Design review of a minibinder against the FMN reductase NtaB

The target is NtaB, an NADH-dependent FMN reductase from Mycobacteriales.

Target sequence: MAHTSTPILPRTDRGNVVPEGDDEFRRAARCLASSVAVISVIDGDKVLAKTVSSFTTVSLLPQLVSVWIGSRSPIAHAAAVAETFAVSVLDASQAHVSIALAEPGSGGLGTEALGIATTAVPSGAVAITGCLSWFDCRVHDLVEGGDHTMVIGQVTTTGRREGNPLVYHDGRYRTLSTPAPERRT

Starting minibinder, 68 residues long: GKTWQEQLEELRQELKEKGAEAFEDAFRRAVRVFMAIPDSEEANEAVEVFIDIVEELGLDNPLLDLFQ

The site on the target spans a helix carrying H96, I99 and A100, the loops at either end, strand residues Y168, R172 and Y173, and another helix bearing F25, R26 and R30. The starting binder meets it with its second helix (F27 to M35 at the interface), its third helix (S40 to E55) and its C-terminal loop. All structures and binding effects here are computed rather than measured, and they may be mistaken. Each variant is made from and compared with the incumbent, the best design up to that point.

The first variant combines R28Q and I51M, and predicted affinity stays about the same. In the second helix, glutamine gives up the salt bridge to target E103 and only grazes that residue. In the third, methionine rests against target R172 and Y173 as isoleucine does. The salt bridge appears dispensable, but neither replacement is kept.

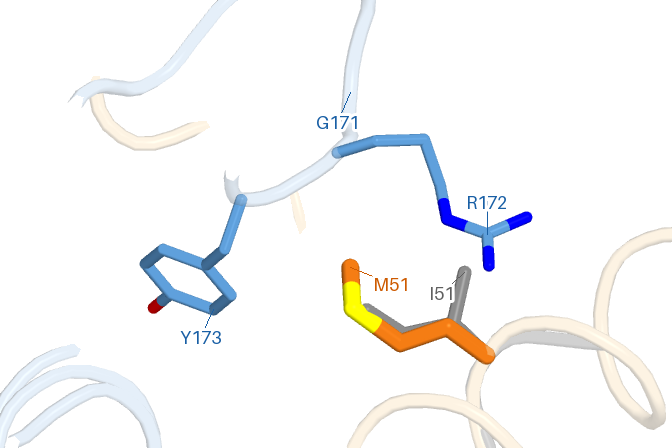
I51M beside target G171, R172 and Y173, with the old side chain in gray, the new one in orange and target residues in blue. Throughout, dashed lines are the polar contacts of just the one model drawn; the text follows the consensus of the predictions, so the two can differ.

With V47Y and L64Y, the modelled interface deteriorates sharply, and both are dropped. In the third helix, Y47 hydrogen-bonds to the backbone of target G171 but loses valine's contact with target H96. In the loop, Y64 trades a backbone hydrogen bond to target Y168 for a hydrogen bond and packing with target R30. New salt bridges form elsewhere, yet binder N44 loses its bonds to the target backbone at A92, S93 and A95. The added bulk may unseat the helix, though the two tyrosines cannot be judged separately.

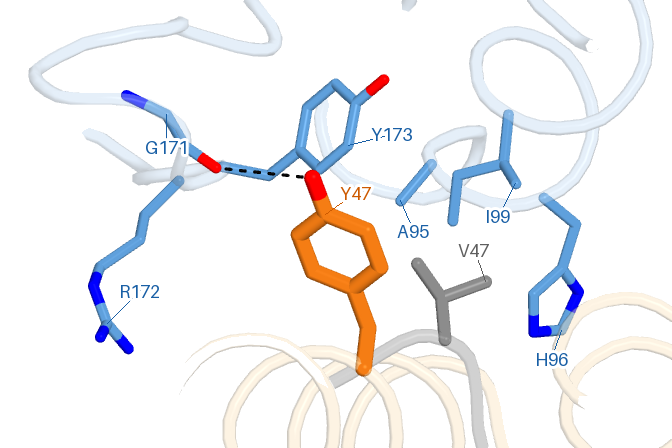
V47Y with target H96, I99, G171 and Y173.

Pairing F27L with L64K leaves expected affinity essentially unchanged, so the incumbent stays. Leucine preserves the second helix's contacts with target I99 and E103, suggesting that a ring is unnecessary. K64 keeps the backbone bond to target Y168 and lies against target R30, with no evident net cost from the like charges.

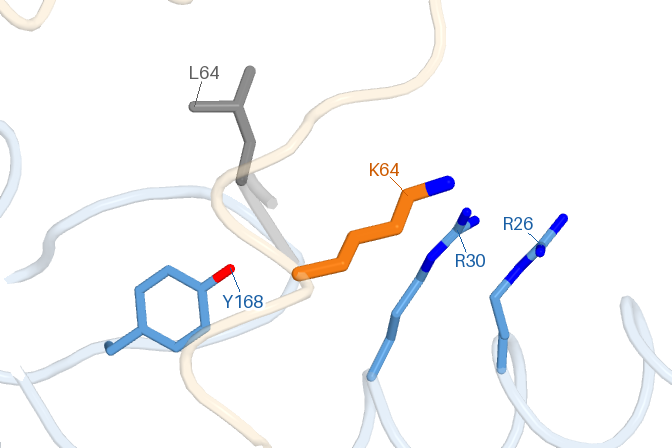
L64K near target R26, R30 and Y168, with the old binder laid onto the new pose.

The single replacement A43T is expected to reduce affinity and is not kept. Threonine touches target H96 from the third helix, as alanine does, but the neighbouring binder residue N44 loses its hydrogen bonds to the backbone of target S93 and A95. A branched side chain probably needs more room than this close approach allows.

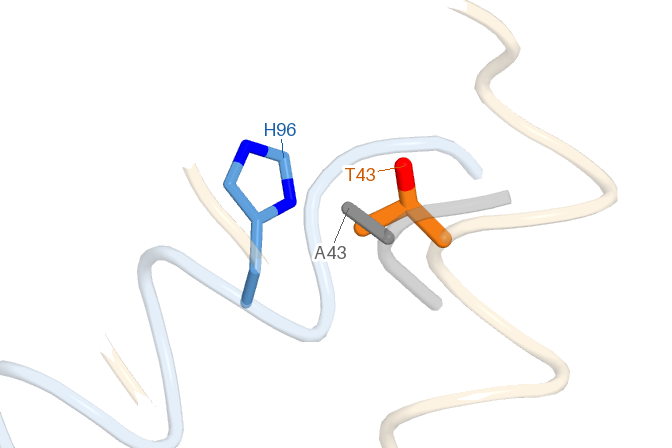
A43T against target H96.

F27E makes the modelled interface deteriorate, and phenylalanine stays. Its packing against target I99 and E103 gives way to a carboxylate near the negatively charged E103, and binder R28 loses its salt bridge there. Since that bridge seems dispensable in the first variant, lost hydrophobic contact and charge repulsion are the likelier causes.

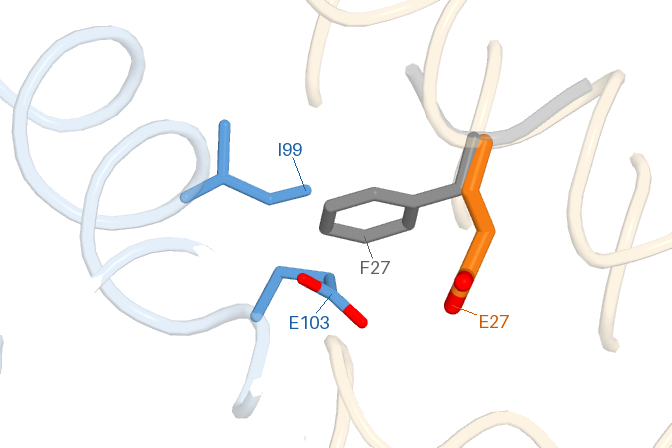
F27E with target I99 and E103.

R28Q together with M35N is expected to reduce affinity, so the incumbent stands. In the second helix, methionine lies across target H96, A100 and I116, whereas asparagine offers only a hydrogen bond to the backbone of target L114. The earlier tolerance of R28Q points toward lost nonpolar contact at position 35, although M35N is not tested alone.

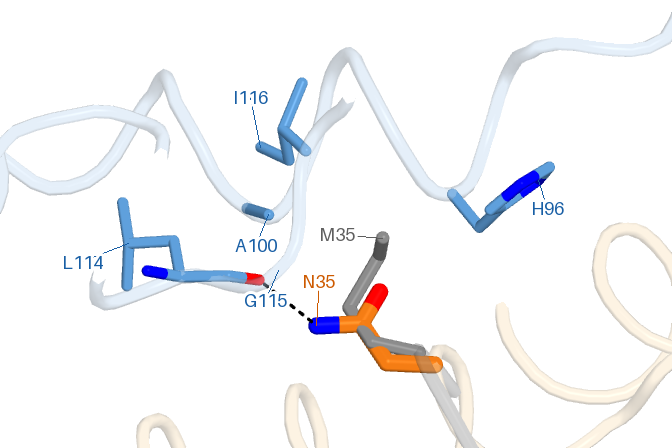
M35N among target H96, A100, L114 and I116.

Under A43N the modelled interface deteriorates, and alanine is retained. Asparagine still meets target H96, but binder N44 loses the same backbone bonds as it does with threonine. Two differently shaped side chains causing the same loss suggest that position 43 must be small for its neighbour to sit properly.

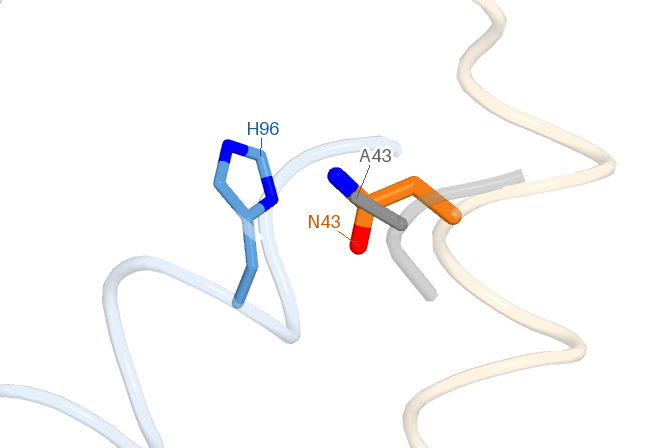
A43N against target H96.

Q68D, at the binder's C terminus, has little effect on predicted affinity and is not carried forward. Glutamine only brushes target S53 and H148, while aspartate contacts target V52 and hydrogen-bonds to target S53 and S54. These new bonds may merely repay the cost of taking a charged group out of water.

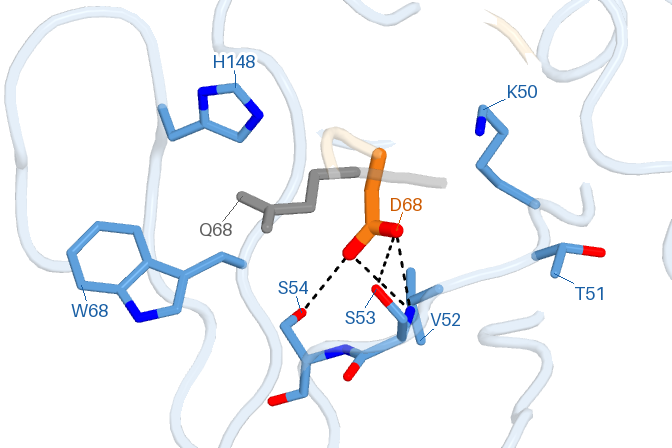
Q68D with target V52, S53, S54 and H148.

The variant carrying A43L and F67Y is expected to reduce affinity greatly and is discarded. In the incumbent, A43 sits against target H96, and F67 nestles among target T51, S53, A102, Y168 and Y173. The variant cannot be placed reliably, so no new contacts explain the result. Crowding by leucine would fit the other replacements at position 43, but the tyrosine hydroxyl may also contribute.

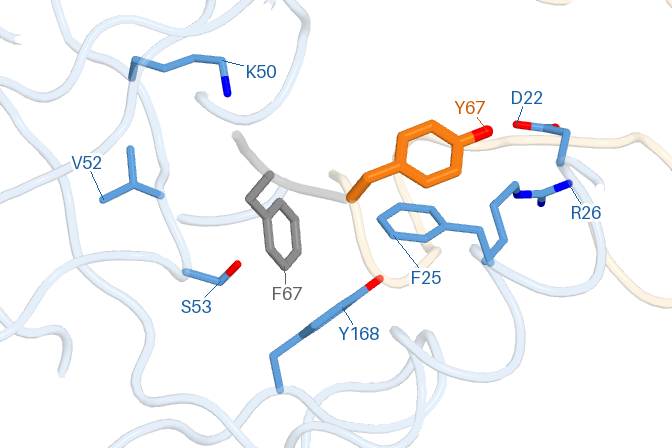
F67Y near target F25, S53 and Y168, with the variant laid onto the earlier design's pose.

With L63I and Q68F in the terminal loop, the modelled interface improves, and this variant becomes the incumbent. I63 gives up leucine's contact with target P104 and only skims target Y168. F68, replacing a scarcely engaged glutamine, settles against target F25 and A29 and makes a backbone hydrogen bond to target H148. Covering that hydrophobic patch is a plausible source of the gain, though neither replacement is isolated.

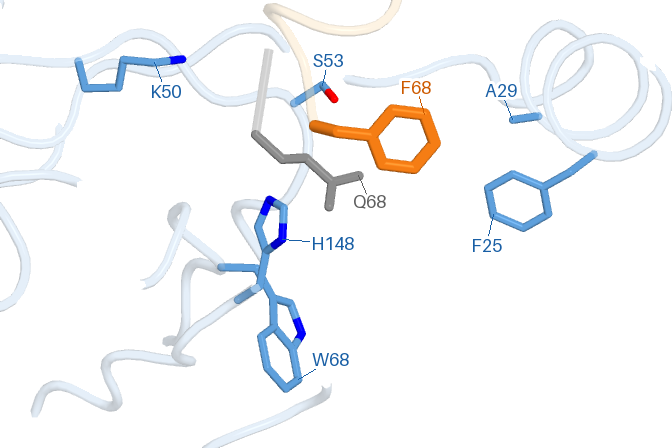
Q68F with target F25, A29, S53 and H148.

D60K leaves the modelled interface about as good as before and is not adopted. In the incumbent, this loop aspartate forms a salt bridge with target R30, while lysine finds no lasting partner. The bridge seems to contribute little, as is common for charge pairs exposed to water.

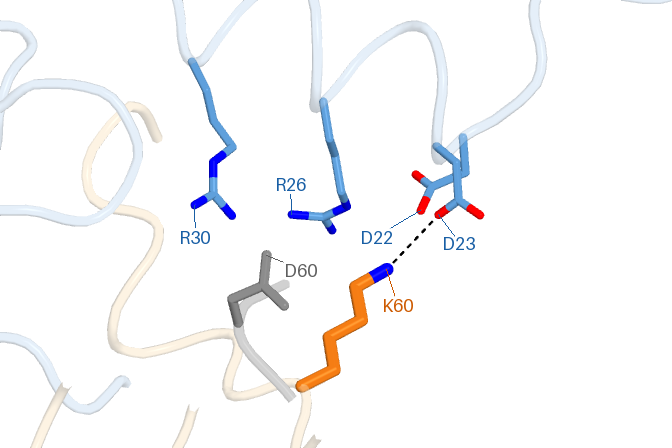
D60K near target D22, D23, R26 and R30.

L64D and F67L together are expected to enhance affinity, and both enter the incumbent. By now L64 lies against target R26 and R30. Aspartate answers that positive patch with a salt bridge to R30 and also makes a backbone bond to target Y168. L67 keeps contact with Y168 but leaves phenylalanine's other partners for target A29 and L32, and binder N61 gains a hydrogen bond to the backbone of target G171. The benefit may come from charge pairing, from the reseated loop, or from both.

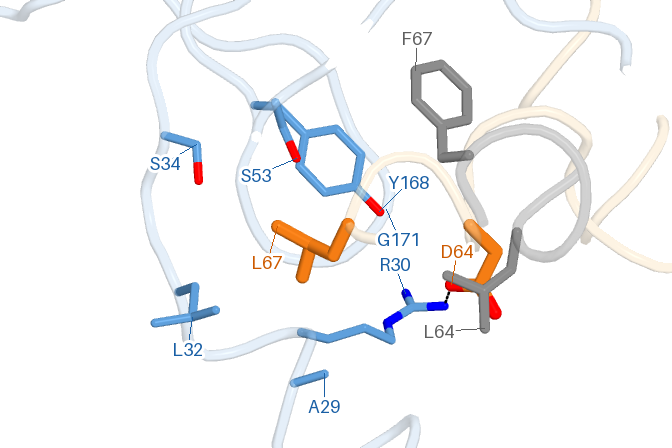
F67L and L64D with target A29, R30, L32 and Y168, with the old binder laid onto the new pose.

The modelled interface improves with I51L, which is carried forward. Leucine keeps the contacts with target R172 and Y173, drops one with target I99 and adds a backbone hydrogen bond to R172. In the loop, binder D64 gains a salt bridge to target R26, and binder L66 reaches target A102. Moving the branch away from the backbone may let the helix settle more favorably. Unbranched methionine brings no gain in its earlier pairing, so leucine's particular shape or the remodelled loop may matter too.

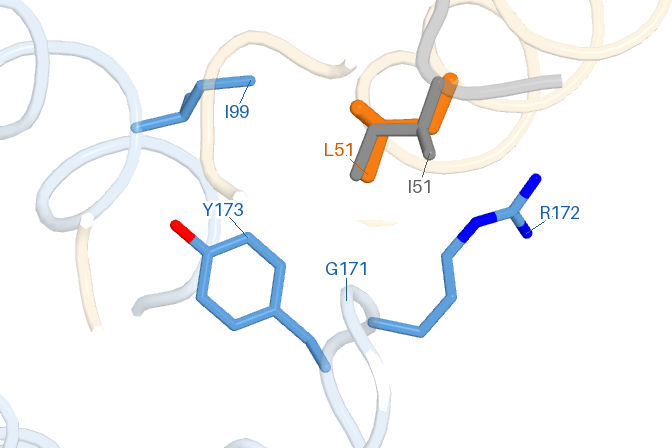
I51L with target I99, G171, R172 and Y173.

Combining D52Q and D64I is expected to reduce affinity, and both aspartates stay. In the third helix, Q52 loses the salt bridge to target R172. I64 keeps its backbone bond to target Y168 but cannot pair with target R26 and R30, and the binder shifts on the target. Removing negative charge opposite these arginines is the likely cause, with the share of each replacement unknown.

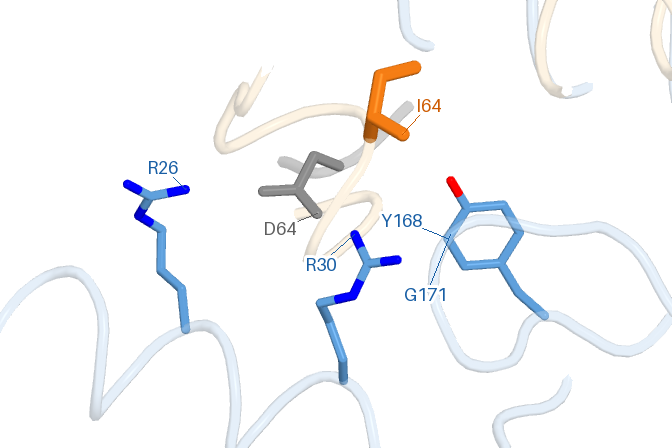
D64I with target R26, R30, Y168 and G171.

Predicted affinity holds steady with F27Y and P62L, leaving the incumbent in place. Tyrosine retains the contacts with target I99 and E103, reaches target P104 and hydrogen-bonds to the I99 backbone. Loop position 62 has no stable target contact as either residue. Hydrogen bonds lost by binder N44 and L51 may offset the gains.

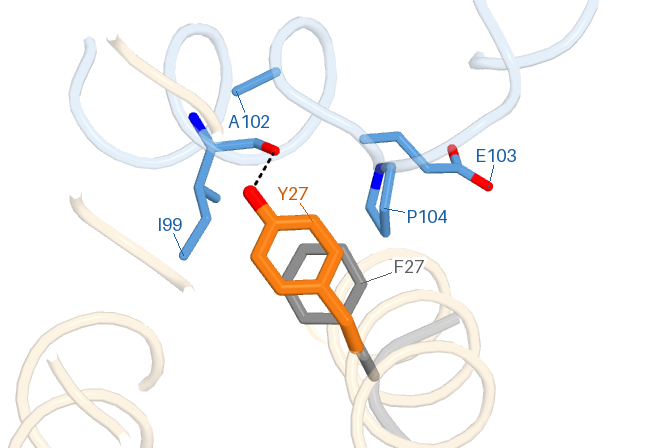
F27Y with target I99, A102, E103 and P104.

When E55R joins I63L, the modelled interface deteriorates, and neither is kept. R55, in the third helix, turns a salt bridge with target R172 into a meeting of like charges. I63 has by this stage settled among target I99, Y168, G171, R172 and Y173, and leucine misses G171 and R172. Binder L51 and D64 also lose polar contacts. Repulsion and a looser loop could each contribute.

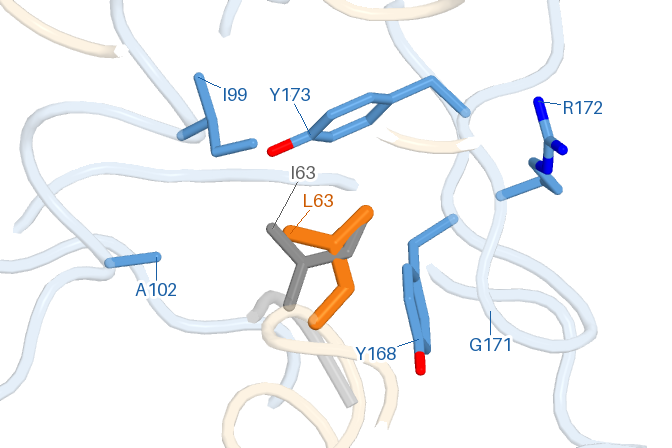
I63L among target I99, Y168, G171, R172 and Y173.

F68V makes no appreciable difference to expected affinity, and phenylalanine remains. Valine leans on target H148, giving up the backbone bond to it and the contacts with target F25 and R26. The ring therefore seems unnecessary in the present loop, which is a reason for caution in crediting it with the earlier gain.

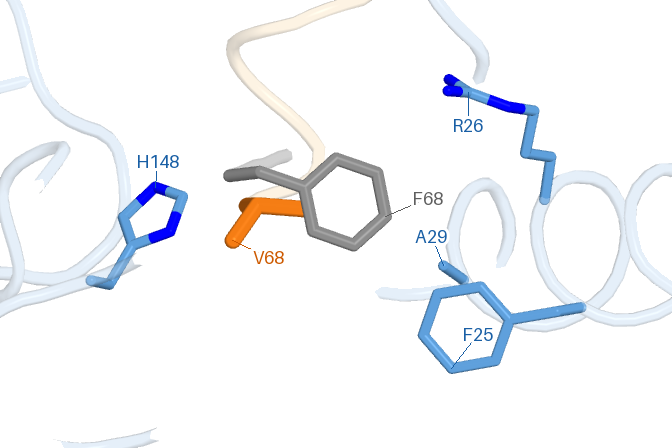
F68V with target F25, R26, A29 and H148.

The best design overall carries I51L, L63I, L64D, F67L and Q68F. Together these replacements are expected to enhance affinity greatly over the start, and the interface is modelled with confidence.

Final sequence: GKTWQEQLEELRQELKEKGAEAFEDAFRRAVRVFMAIPDSEEANEAVEVFLDIVEELGLDNPIDDLLF

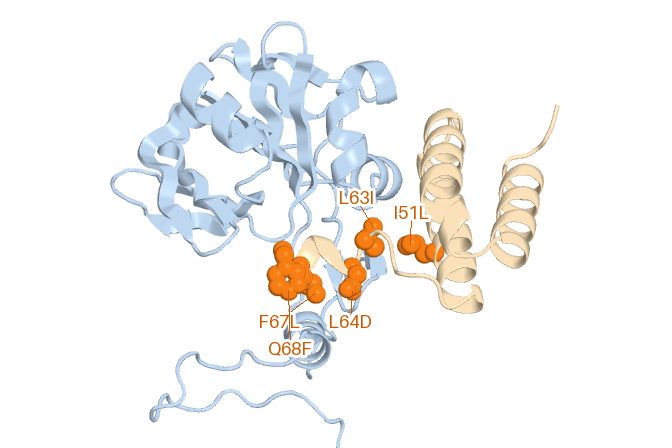
The final complex, with the target in pale blue, the binder in pale orange and side chains that differ from the start as orange spheres.

Against the target helix bearing H96, I99 and A100, the predictions favor a hydrophobic face built from binder F27, V31, F34, M35 and V47. Position 27 appears to accept leucine or tyrosine, but not glutamate. They also favor a small alanine at binder position 43, beside an N44 that hydrogen-bonds to the target backbone around S93 and A95. Larger residues at 43 are best avoided, and paired replacements cast doubt on tyrosine at 47 and a short polar residue at 35.

Around target R172 and Y173, the predictions favor leucine at binder position 51, flanked by acidic residues at 48, 52 and 55. In the binder's loop they favor aspartate at 64, facing target R26 and R30, and aliphatic side chains at 63, 66 and 67 around target Y168, while position 68 is more permissive. Salt bridges do not all count equally: those from binder positions 28 and 60 seem expendable, and lysine at 64 is tolerated in the starting loop. With the loop reseated, however, the variants that remove or reverse negative charge at 52, 55 or 64 are predicted to bind more weakly, so those positions are best kept acidic.